How do you get a grip on a helical surface crowded with negative charge? That is the problem posed by this site on a magnesium transporter MgtE intracellular domain-containing protein. Its glutamates and aspartates need water or polar partners, while the leucines, tyrosine and proline among them offer small greasy patches. Our binder is a nanobody, numbered sequentially along its chain rather than by an antibody scheme.

The target: MSGRYGNGSDPLAAISTSPEVLATLRLHLRTIEQSADTLQVHLASERAQGFVEALEVLKVLKPAELESLYLIMDDAAQARVTALLL

The starting nanobody: QVQLVESGGGLVQAGDSLRLSCAASGRTSSIKTTAWFRQAPGKEREFVAAIGWFDGSTYYADSVRGRFTISKDNAKNTVNLRMNSLKSEDTAIYYCAARFSRLPSGIPEPDSYAYWGQGTQVTVSS

Computed backbone of the complex, before any changes:
Amino acid sequence: MSGRYGNGSDPLAAISTSPEVLATLRLHLRTIEQSADTLQVHLASERAQGFVEALEVLKVLKPAELESLYLIMDDAAQARVTALLL
Amino acid sequence: QVQLVESGGGLVQAGDSLRLSCAASGRTSSIKTTAWFRQAPGKEREFVAAIGWFDGSTYYADSVRGRFTISKDNAKNTVNLRMNSLKSEDTAIYYCAARFSRLPSGIPEPDSYAYWGQGTQVTVSS
């Protein structure tokens, strides 16, 4: 289920890292976006944040990129919660 | 979409106390850590103190430990810095900053903070 984003709307486009890390970030985003209820959104969001925290600890990315990733994951979670309440 | 506004700065004498406040507005639920940095003329920004929103953990630079106290008020989305026993070396512009990571390793690093206030001047005369 990769490749849901258009080229100009890819939230991860500015992140420079290995293909394996990018694939994992995309998996976390899809999992948040496809959550069936708010509990699933919360759990998926915590897993995504845990992955980003590991990238931070291992210094895989620059601080600005890490802050962007935390925001990207939080925005996806908030958007999904909003969608579920409609 | 977070805005931070500092208040409480001013001119005081050495030995005095001041209380700084940082009011957060907008999408504040993303904030995991709020910190104070300061910048004296001709120097780089330096870390002063930080507080974690989730667990309330506090962190201090050695130069202010024992004199400054950081605290938060969850209901008002504010973070306060009480500065006691002020010295002329504390003269600086004080900045509030917000960070989306809850990890402690980046707390002293200015580059790990996504949002910054405009700053408030603290001047300590002897």
């Amino acid at each position: 289920m990769s490749g849901r984003y258009g080229n100009g709307s890819d939230p991860l486009a500015a992140i420079s890292t290995s293909p394996e890390v990018l694939a994992t970030l995309r998996l976390h985003l899809r999992t948040i976006e496809q959550s069936a209820d708010t509990l699933q959104v919360h759990l998926a969001s915590e897993r995504a944040q845990g992955f980003v925290e590991a990238l931070e600890v291992l210094k895989v990315l620059k601080p600005a990129e890490l802050e962007s990733l935390y925001l990207i994951m939080d925005d996806a979670a908030q958007a999904r919660v909003t969608a579920l309440l409609l | 979409q977070v805005q931070l506004v500092e208040s409480g700065g001013g001119l005081v004498q050495a030995g005095d106390s001041l209380r700084l406040s940082c009011a957060a507005s907008g999408r504040t639920s993303s904030i995991k850590t709020t910190a104070w940095f300061r910048q004296a003329p001709g120097k780089e920004r330096e870390f002063v103190a930080a507080i974690g929103w989730f667990d309330g953990s506090t962190y201090y630079a050695d130069s202010v430990r024992g004199r400054f106290t950081i605290s938060k008020d969850n209901a008002k989305n504010t973070v306060n810095l009480r500065m006691n026993s002020l010295k002329s070396e504390d003269t600086a512009i004080y900045y509030c900053a917000a960070r989306f990571s809850r990890l402690p390793s980046g707390i002293p690093e200015p580059d790990s903070y996504a949002y910054w206030g405009q700053g408030t001047q603290v001047t300590v005369s002897s």

Every structure and binding change here comes from computation, with nothing measured at the bench.

At the start, CDR1 holds one end of the site: the binder's R27 meets target D75 and Q78, and its S30 meets D74. CDR3 residues 99 to 103 cover target E46, E53, E56, E67, Y70 and L71. Mutations are always in the binder, and each variant is compared with the working design, the best one so far.

## Positions 101 and 103

What do S101->T and L103->F do to predicted binding? They weaken it sharply. In the start, S101 hydrogen-bonds to target E56 and Y70, and L103 rests against E53 and E56. With both enlarged, no reliable complex emerges. Crowding is plausible, though we can't say which mutation is responsible.

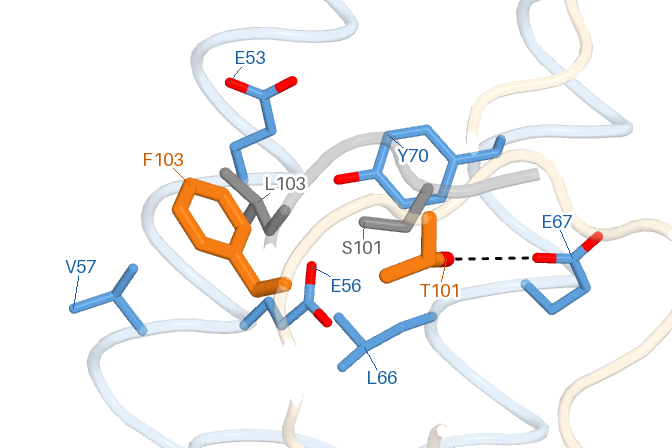
S101->T and L103->F near target E53, E56 and Y70, with old side chains gray, new ones orange and target residues blue. Throughout, dashed lines are the polar contacts of just the one model drawn; a bond that most other predictions lack is treated as absent in the text.

## Tyrosine at 101

Can S101->Y be expected to help? No, it is strongly detrimental, and the binder finds no convincing placement. Serine's small hydroxyl reaches both target E56 and Y70. Tyrosine carries its hydroxyl beyond a whole ring, which probably cannot fit there.

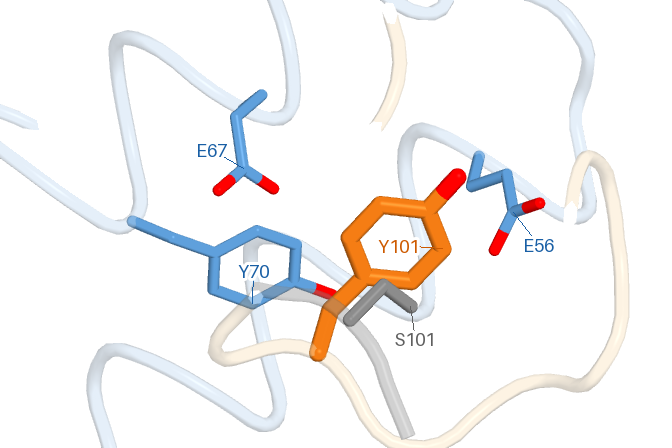
S101->Y beside target E56, E67 and Y70.

## Arginines 27 and 102

Would I regret ordering R27->Y with R102->Y? Probably: predicted binding is far worse, and the docking becomes uncertain. R27 forms a salt bridge with target D75, and R102 with E46 and E53. Tyrosine can hydrogen-bond but has no positive charge, so the pair likely loosens both ends of the acidic site.

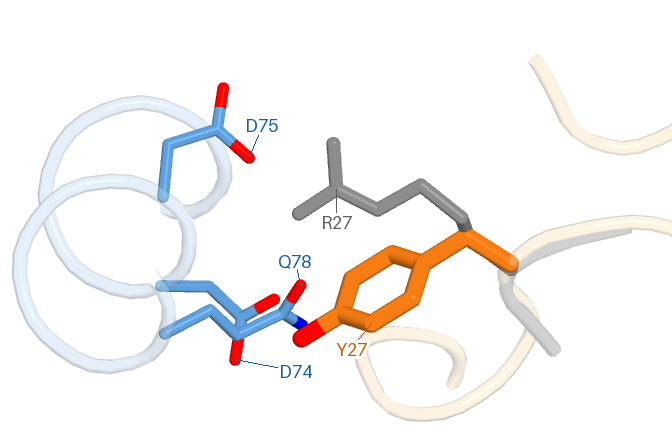
R27->Y near target D74, D75 and Q78, overlaid on the earlier design's pose.

## Positions 30 and 101

Are S30->R and S101->G predicted to be deleterious? No, they are advantageous. Where S30 hydrogen-bonds to target D74, arginine lies against it and makes a salt bridge. Glycine gives up serine's bonds to E56 and Y70 but bonds to E67 through its backbone, and the binder's F100 now reaches D74. Better charge pairing and a closer-fitting loop may both contribute. This becomes the working design.

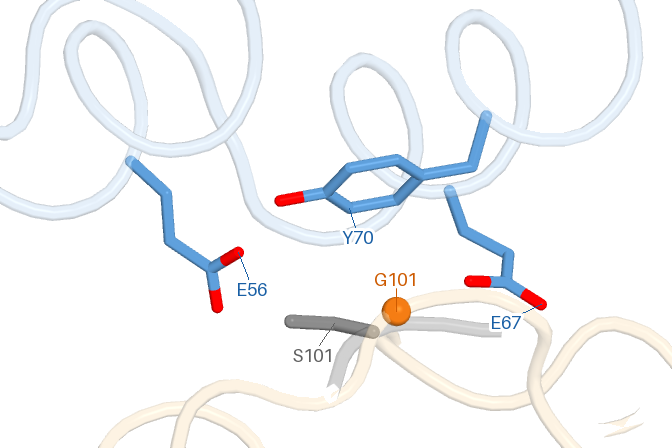
S101->G with target E56, E67 and Y70.

## Positions 100 and 101

True or false: F100->R with G101->S should favor binding. False; the prediction is weaker. Arginine gains a salt bridge to target E67 but drops phenylalanine's contacts with L71 and D74. Serine trades glycine's backbone bond for contacts with E56 and Y70, and the binder's R99 loses its bridge to E56. One new charge pair apparently doesn't cover those losses.

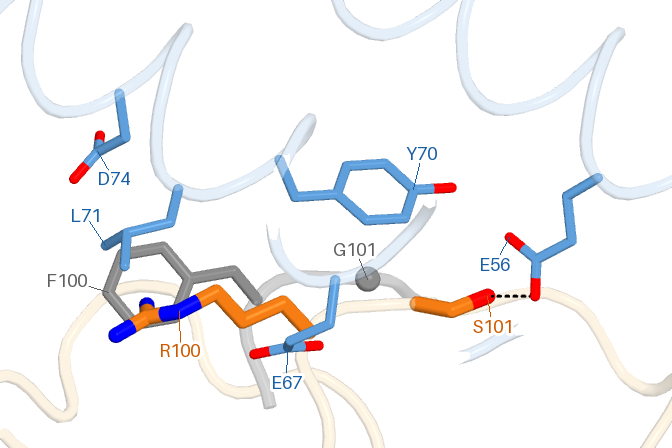
F100->R and G101->S among target E56, E67, Y70, L71 and D74.

## Positions 99 and 100

How does modelled binding respond to R99->L with F100->R? It falls steeply, leaving no trustworthy pose. Leucine cannot replace R99's salt bridge to target E56, and F100's ring no longer covers L71. The net charge is unchanged, which suggests that where a charge sits matters.

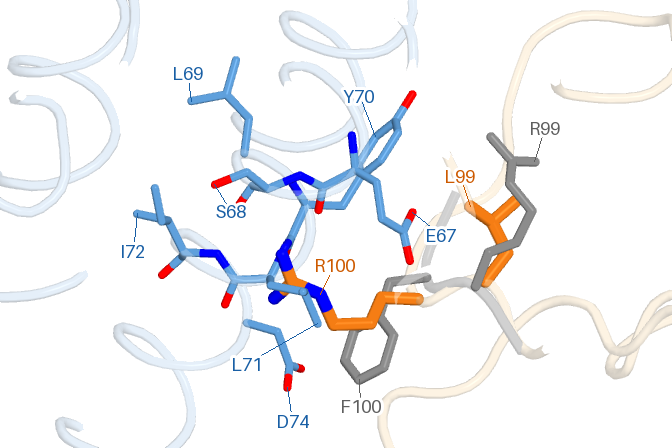
R99->L and F100->R near target E67, Y70 and L71, overlaid on the earlier design's pose.

## Positions 27 and 101

Do R27->L and G101->F look beneficial in the prediction? No, they are very harmful, and the complex cannot be placed with confidence. Leucine removes the charge facing target D75. Phenylalanine adds a ring where glycine's backbone approaches E67. Either could be enough.

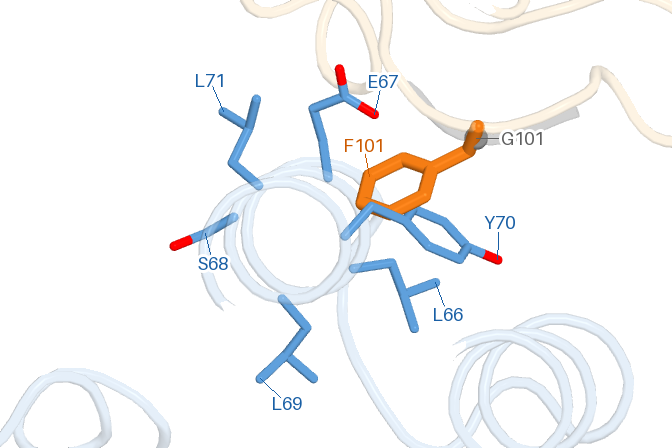
G101->F beside target E67, Y70 and L71, overlaid on the earlier design's pose.

## Glycine at 99

Is R99->G an order I'd regret? Very likely: computed binding drops heavily, with no settled pose. This time the arginine is the only change. Its salt bridge to target E56 goes with it, and glycine may also leave CDR3 too floppy.

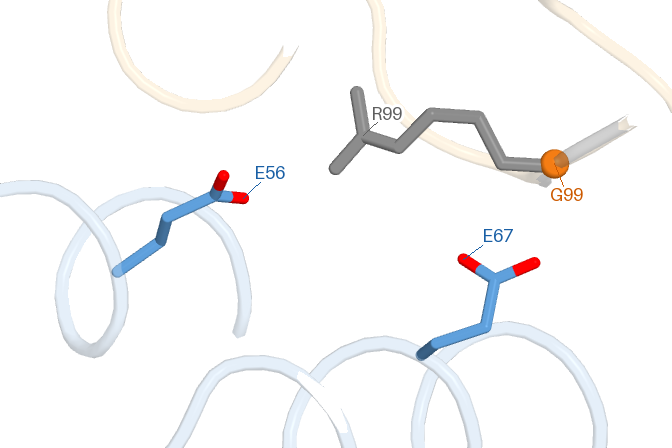
R99->G near target E56 and E67, overlaid on the earlier design's pose.

## Isoleucine at 112

Is S112->I expected to hurt? Yes, it is deleterious. Serine only grazes target P63 and E67, and the bulkier isoleucine does no more. The binder's R99 even gains a salt bridge to E67, so the contacts don't explain the decline.

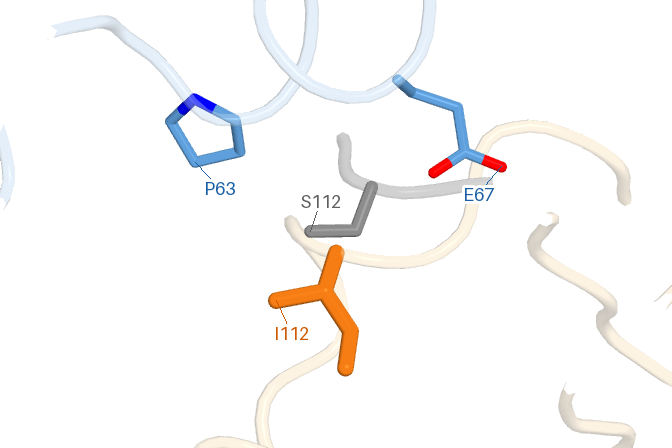
S112->I next to target P63 and E67.

## Positions 53 and 100

True or false: W53->L with F100->S is predicted to favor binding. True. The binder's position 53, in CDR2, makes no lasting target contact either way. S100 keeps the backbone bond to target E67 and the contact with L71, but leaves D74. The binder's R30 now adds a salt bridge to D75, lies against L71 and hydrogen-bonds to its backbone. Removing the phenyl ring may make room for R30, though W53->L could contribute indirectly. Both mutations are carried forward.

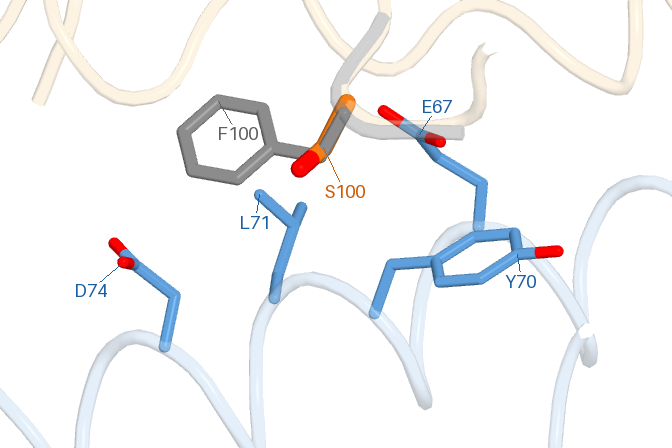
F100->S with target E67, Y70, L71 and D74.

## Arginines 99 and 102

What follows for predicted binding from R99->I and R102->S? It becomes much weaker, and no dependable arrangement appears. These CDR3 arginines pair with target E56 and E53, respectively. Neither replacement can balance a carboxylate's charge.

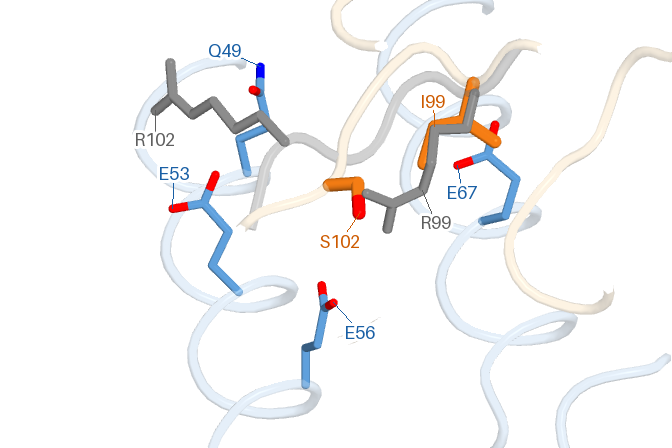
R99->I and R102->S near target E53, E56 and E67, overlaid on the earlier design's pose.

## Positions 101 and 112

Should G101->S with S112->D count as beneficial? No, the modelled loss is large. Serine regains its bonds to target E56 and Y70, but glycine's backbone bond to E67 goes. The binder's R30 and S105 also lose hydrogen bonds, to L71 and E56. Aspartate only skims P63 and brings negative charge near E67, which may add repulsion.

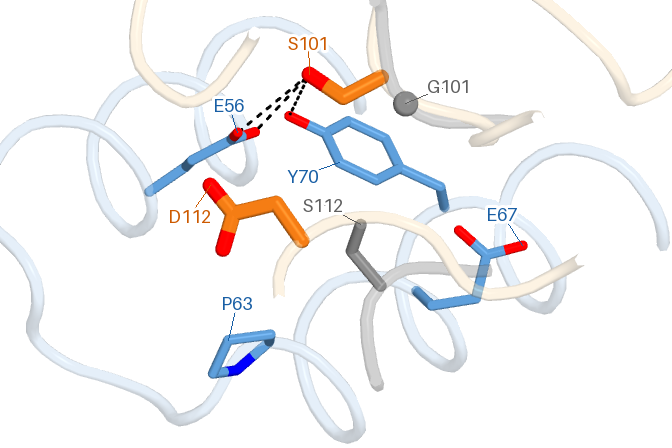
G101->S and S112->D with target E56, P63, E67 and Y70.

## The original pair at 100 and 101

Would I be sorry to order S100->F with G101->S? Probably, since the prediction is far worse. Both restored residues touch target Y70, and serine bonds to E56. Yet R30 again loses its bond to the L71 backbone, and S105 its bond to E56. Extra bulk here seems to cost the neighbors their best positions.

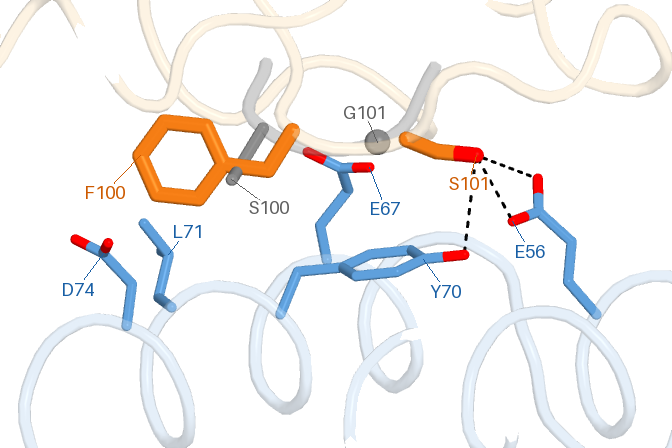
S100->F and G101->S among target E56, E67, Y70, L71 and D74.

## Phenylalanine at 115

Does Y115->F damage predicted binding? No, it improves it, and joins the working design. Both rings, late in CDR3, sit against target L71, so the contacts show no clear cause. Dropping the hydroxyl may simply suit a greasy neighbor better.

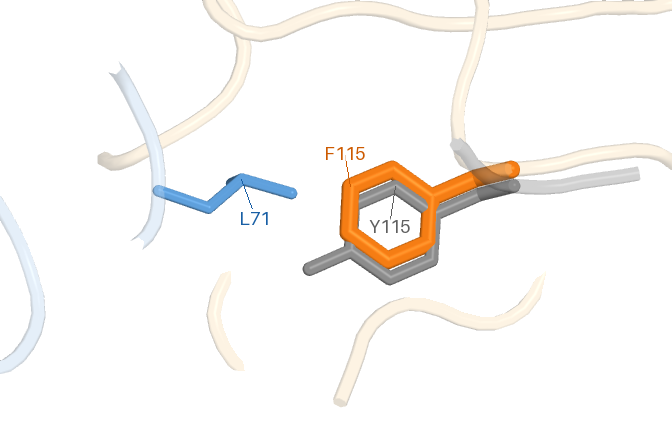
Y115->F against target L71.

## Tyrosine at 106

True or false: G106->Y should favor binding. True, by this prediction. Glycine hardly reaches target E56, whereas tyrosine lies against E56, P63 and L66, and the binder's S105 settles against E56 too. Covering this partly nonpolar patch appears to outweigh the loss of R99's salt bridge to E56. The tyrosine stays in the working design.

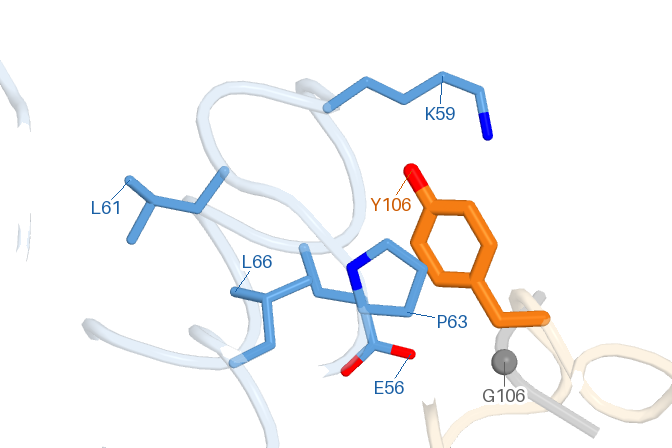
G106->Y with target E56, K59, L61, P63 and L66.

## Positions 100 and 115

What is the computed effect of S100->P with F115->L? Binding becomes far weaker. Proline touches target E67, Y70 and L71, but it lacks an amide hydrogen, and the backbone bond to E67 disappears. Leucine no longer holds L71, and the binder's R30 loses much of its grip. New salt bridges from R99 and R102 do not rescue the variant.

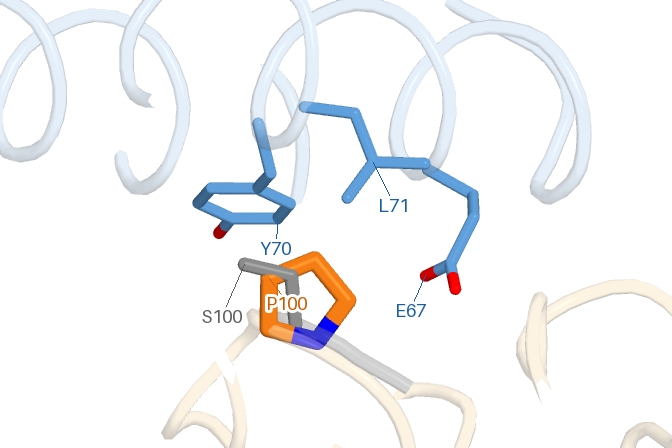
S100->P beside target E67, Y70 and L71.

## Proline at 112

Can S112->P be regarded as a benefit? No, it is predicted to be very detrimental. Proline makes fuller contact than serine, nestling against target P63 and A64. But the binder's G101 loses its bond to E67, S100 leaves L71, and Y106 leaves E56. The rigid ring probably reshapes CDR3.

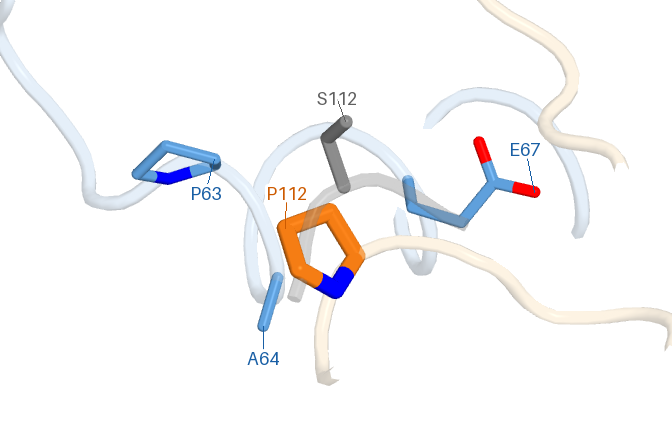
S112->P near target P63, A64 and E67.

## Valine at 99

Is R99->V a purchase I'd regret? Probably: expected binding plunges, and the pose becomes unreliable. By now R99 only brushes target E67, so direct contacts don't account for this. It may support the loop's shape or offset the site's overall charge.

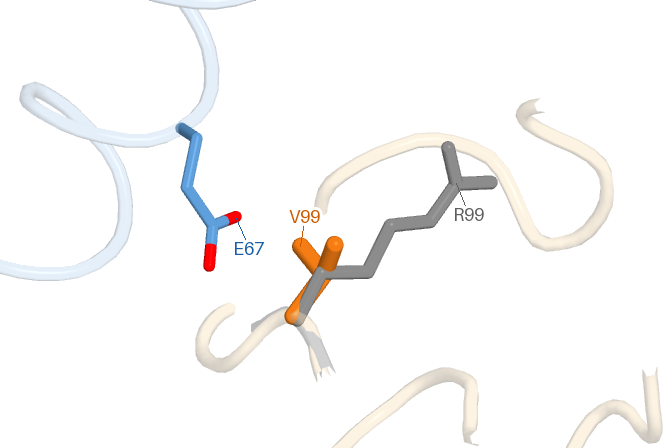
R99->V near target E67, overlaid on the earlier design's pose.

## Positions 27 and 111

Are R27->Y and D111->G deleterious in the prediction? Yes, severely. Tyrosine hydrogen-bonds to target D74 and Q78 but cannot keep arginine's salt bridges to D74 and D75. Position 111 is peripheral before and after, close to A64. R99 and R102 gain salt bridges, while R30, S105 and Y106 lose contacts. Lost charge at 27 is a likely factor, though glycine may also unsettle CDR3.

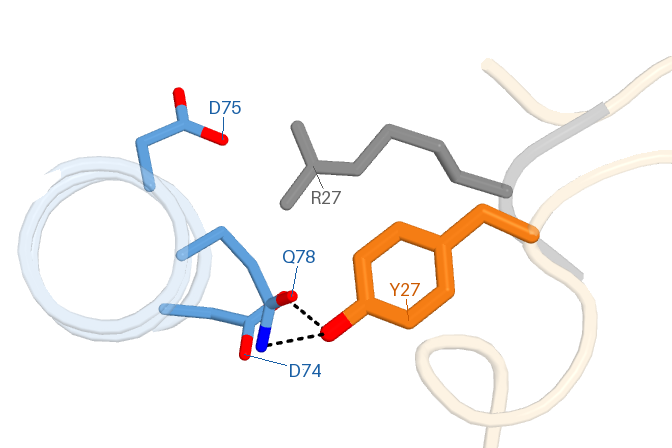
R27->Y with target D74, D75 and Q78.

## What the target asks for

The best design carries S30->R, W53->L, F100->S, S101->G, G106->Y and Y115->F. Its predicted binding is far better than the start's, with a confidently modelled interface.

Its sequence: QVQLVESGGGLVQAGDSLRLSCAASGRTSRIKTTAWFRQAPGKEREFVAAIGLFDGSTYYADSVRGRFTISKDNAKNTVNLRMNSLKSEDTAIYYCAARSGRLPSYIPEPDSYAFWGQGTQVTVSS

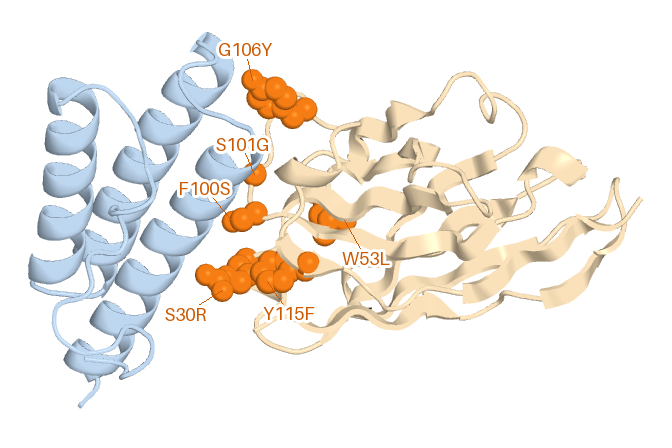
The final complex, with the target pale blue, the binder pale orange and side chains that differ from the start as orange spheres.

The predictions favor arginines facing the acids: binder R27 and R30 at target D74 and D75, and binder R102 at E53. They also favor keeping R99, since every variant replacing it fares badly, even when it makes little direct contact.

In the middle of CDR3, they favor small residues, with S100 and G101 bonding to target E67 through their backbones. Larger, more hydrophobic side chains belong to either side: binder L103 against E53 and E56, Y106 over P63 and L66, and F115 against L71.

They argue against bulk at 101, against replacing S112 with isoleucine or proline and, on the evidence of paired mutations, against proline at 100 or losing the charges at 27 and 102. Be wary, too, of a new contact that displaces its neighbors: several variants gain salt bridges and are still predicted to bind worse.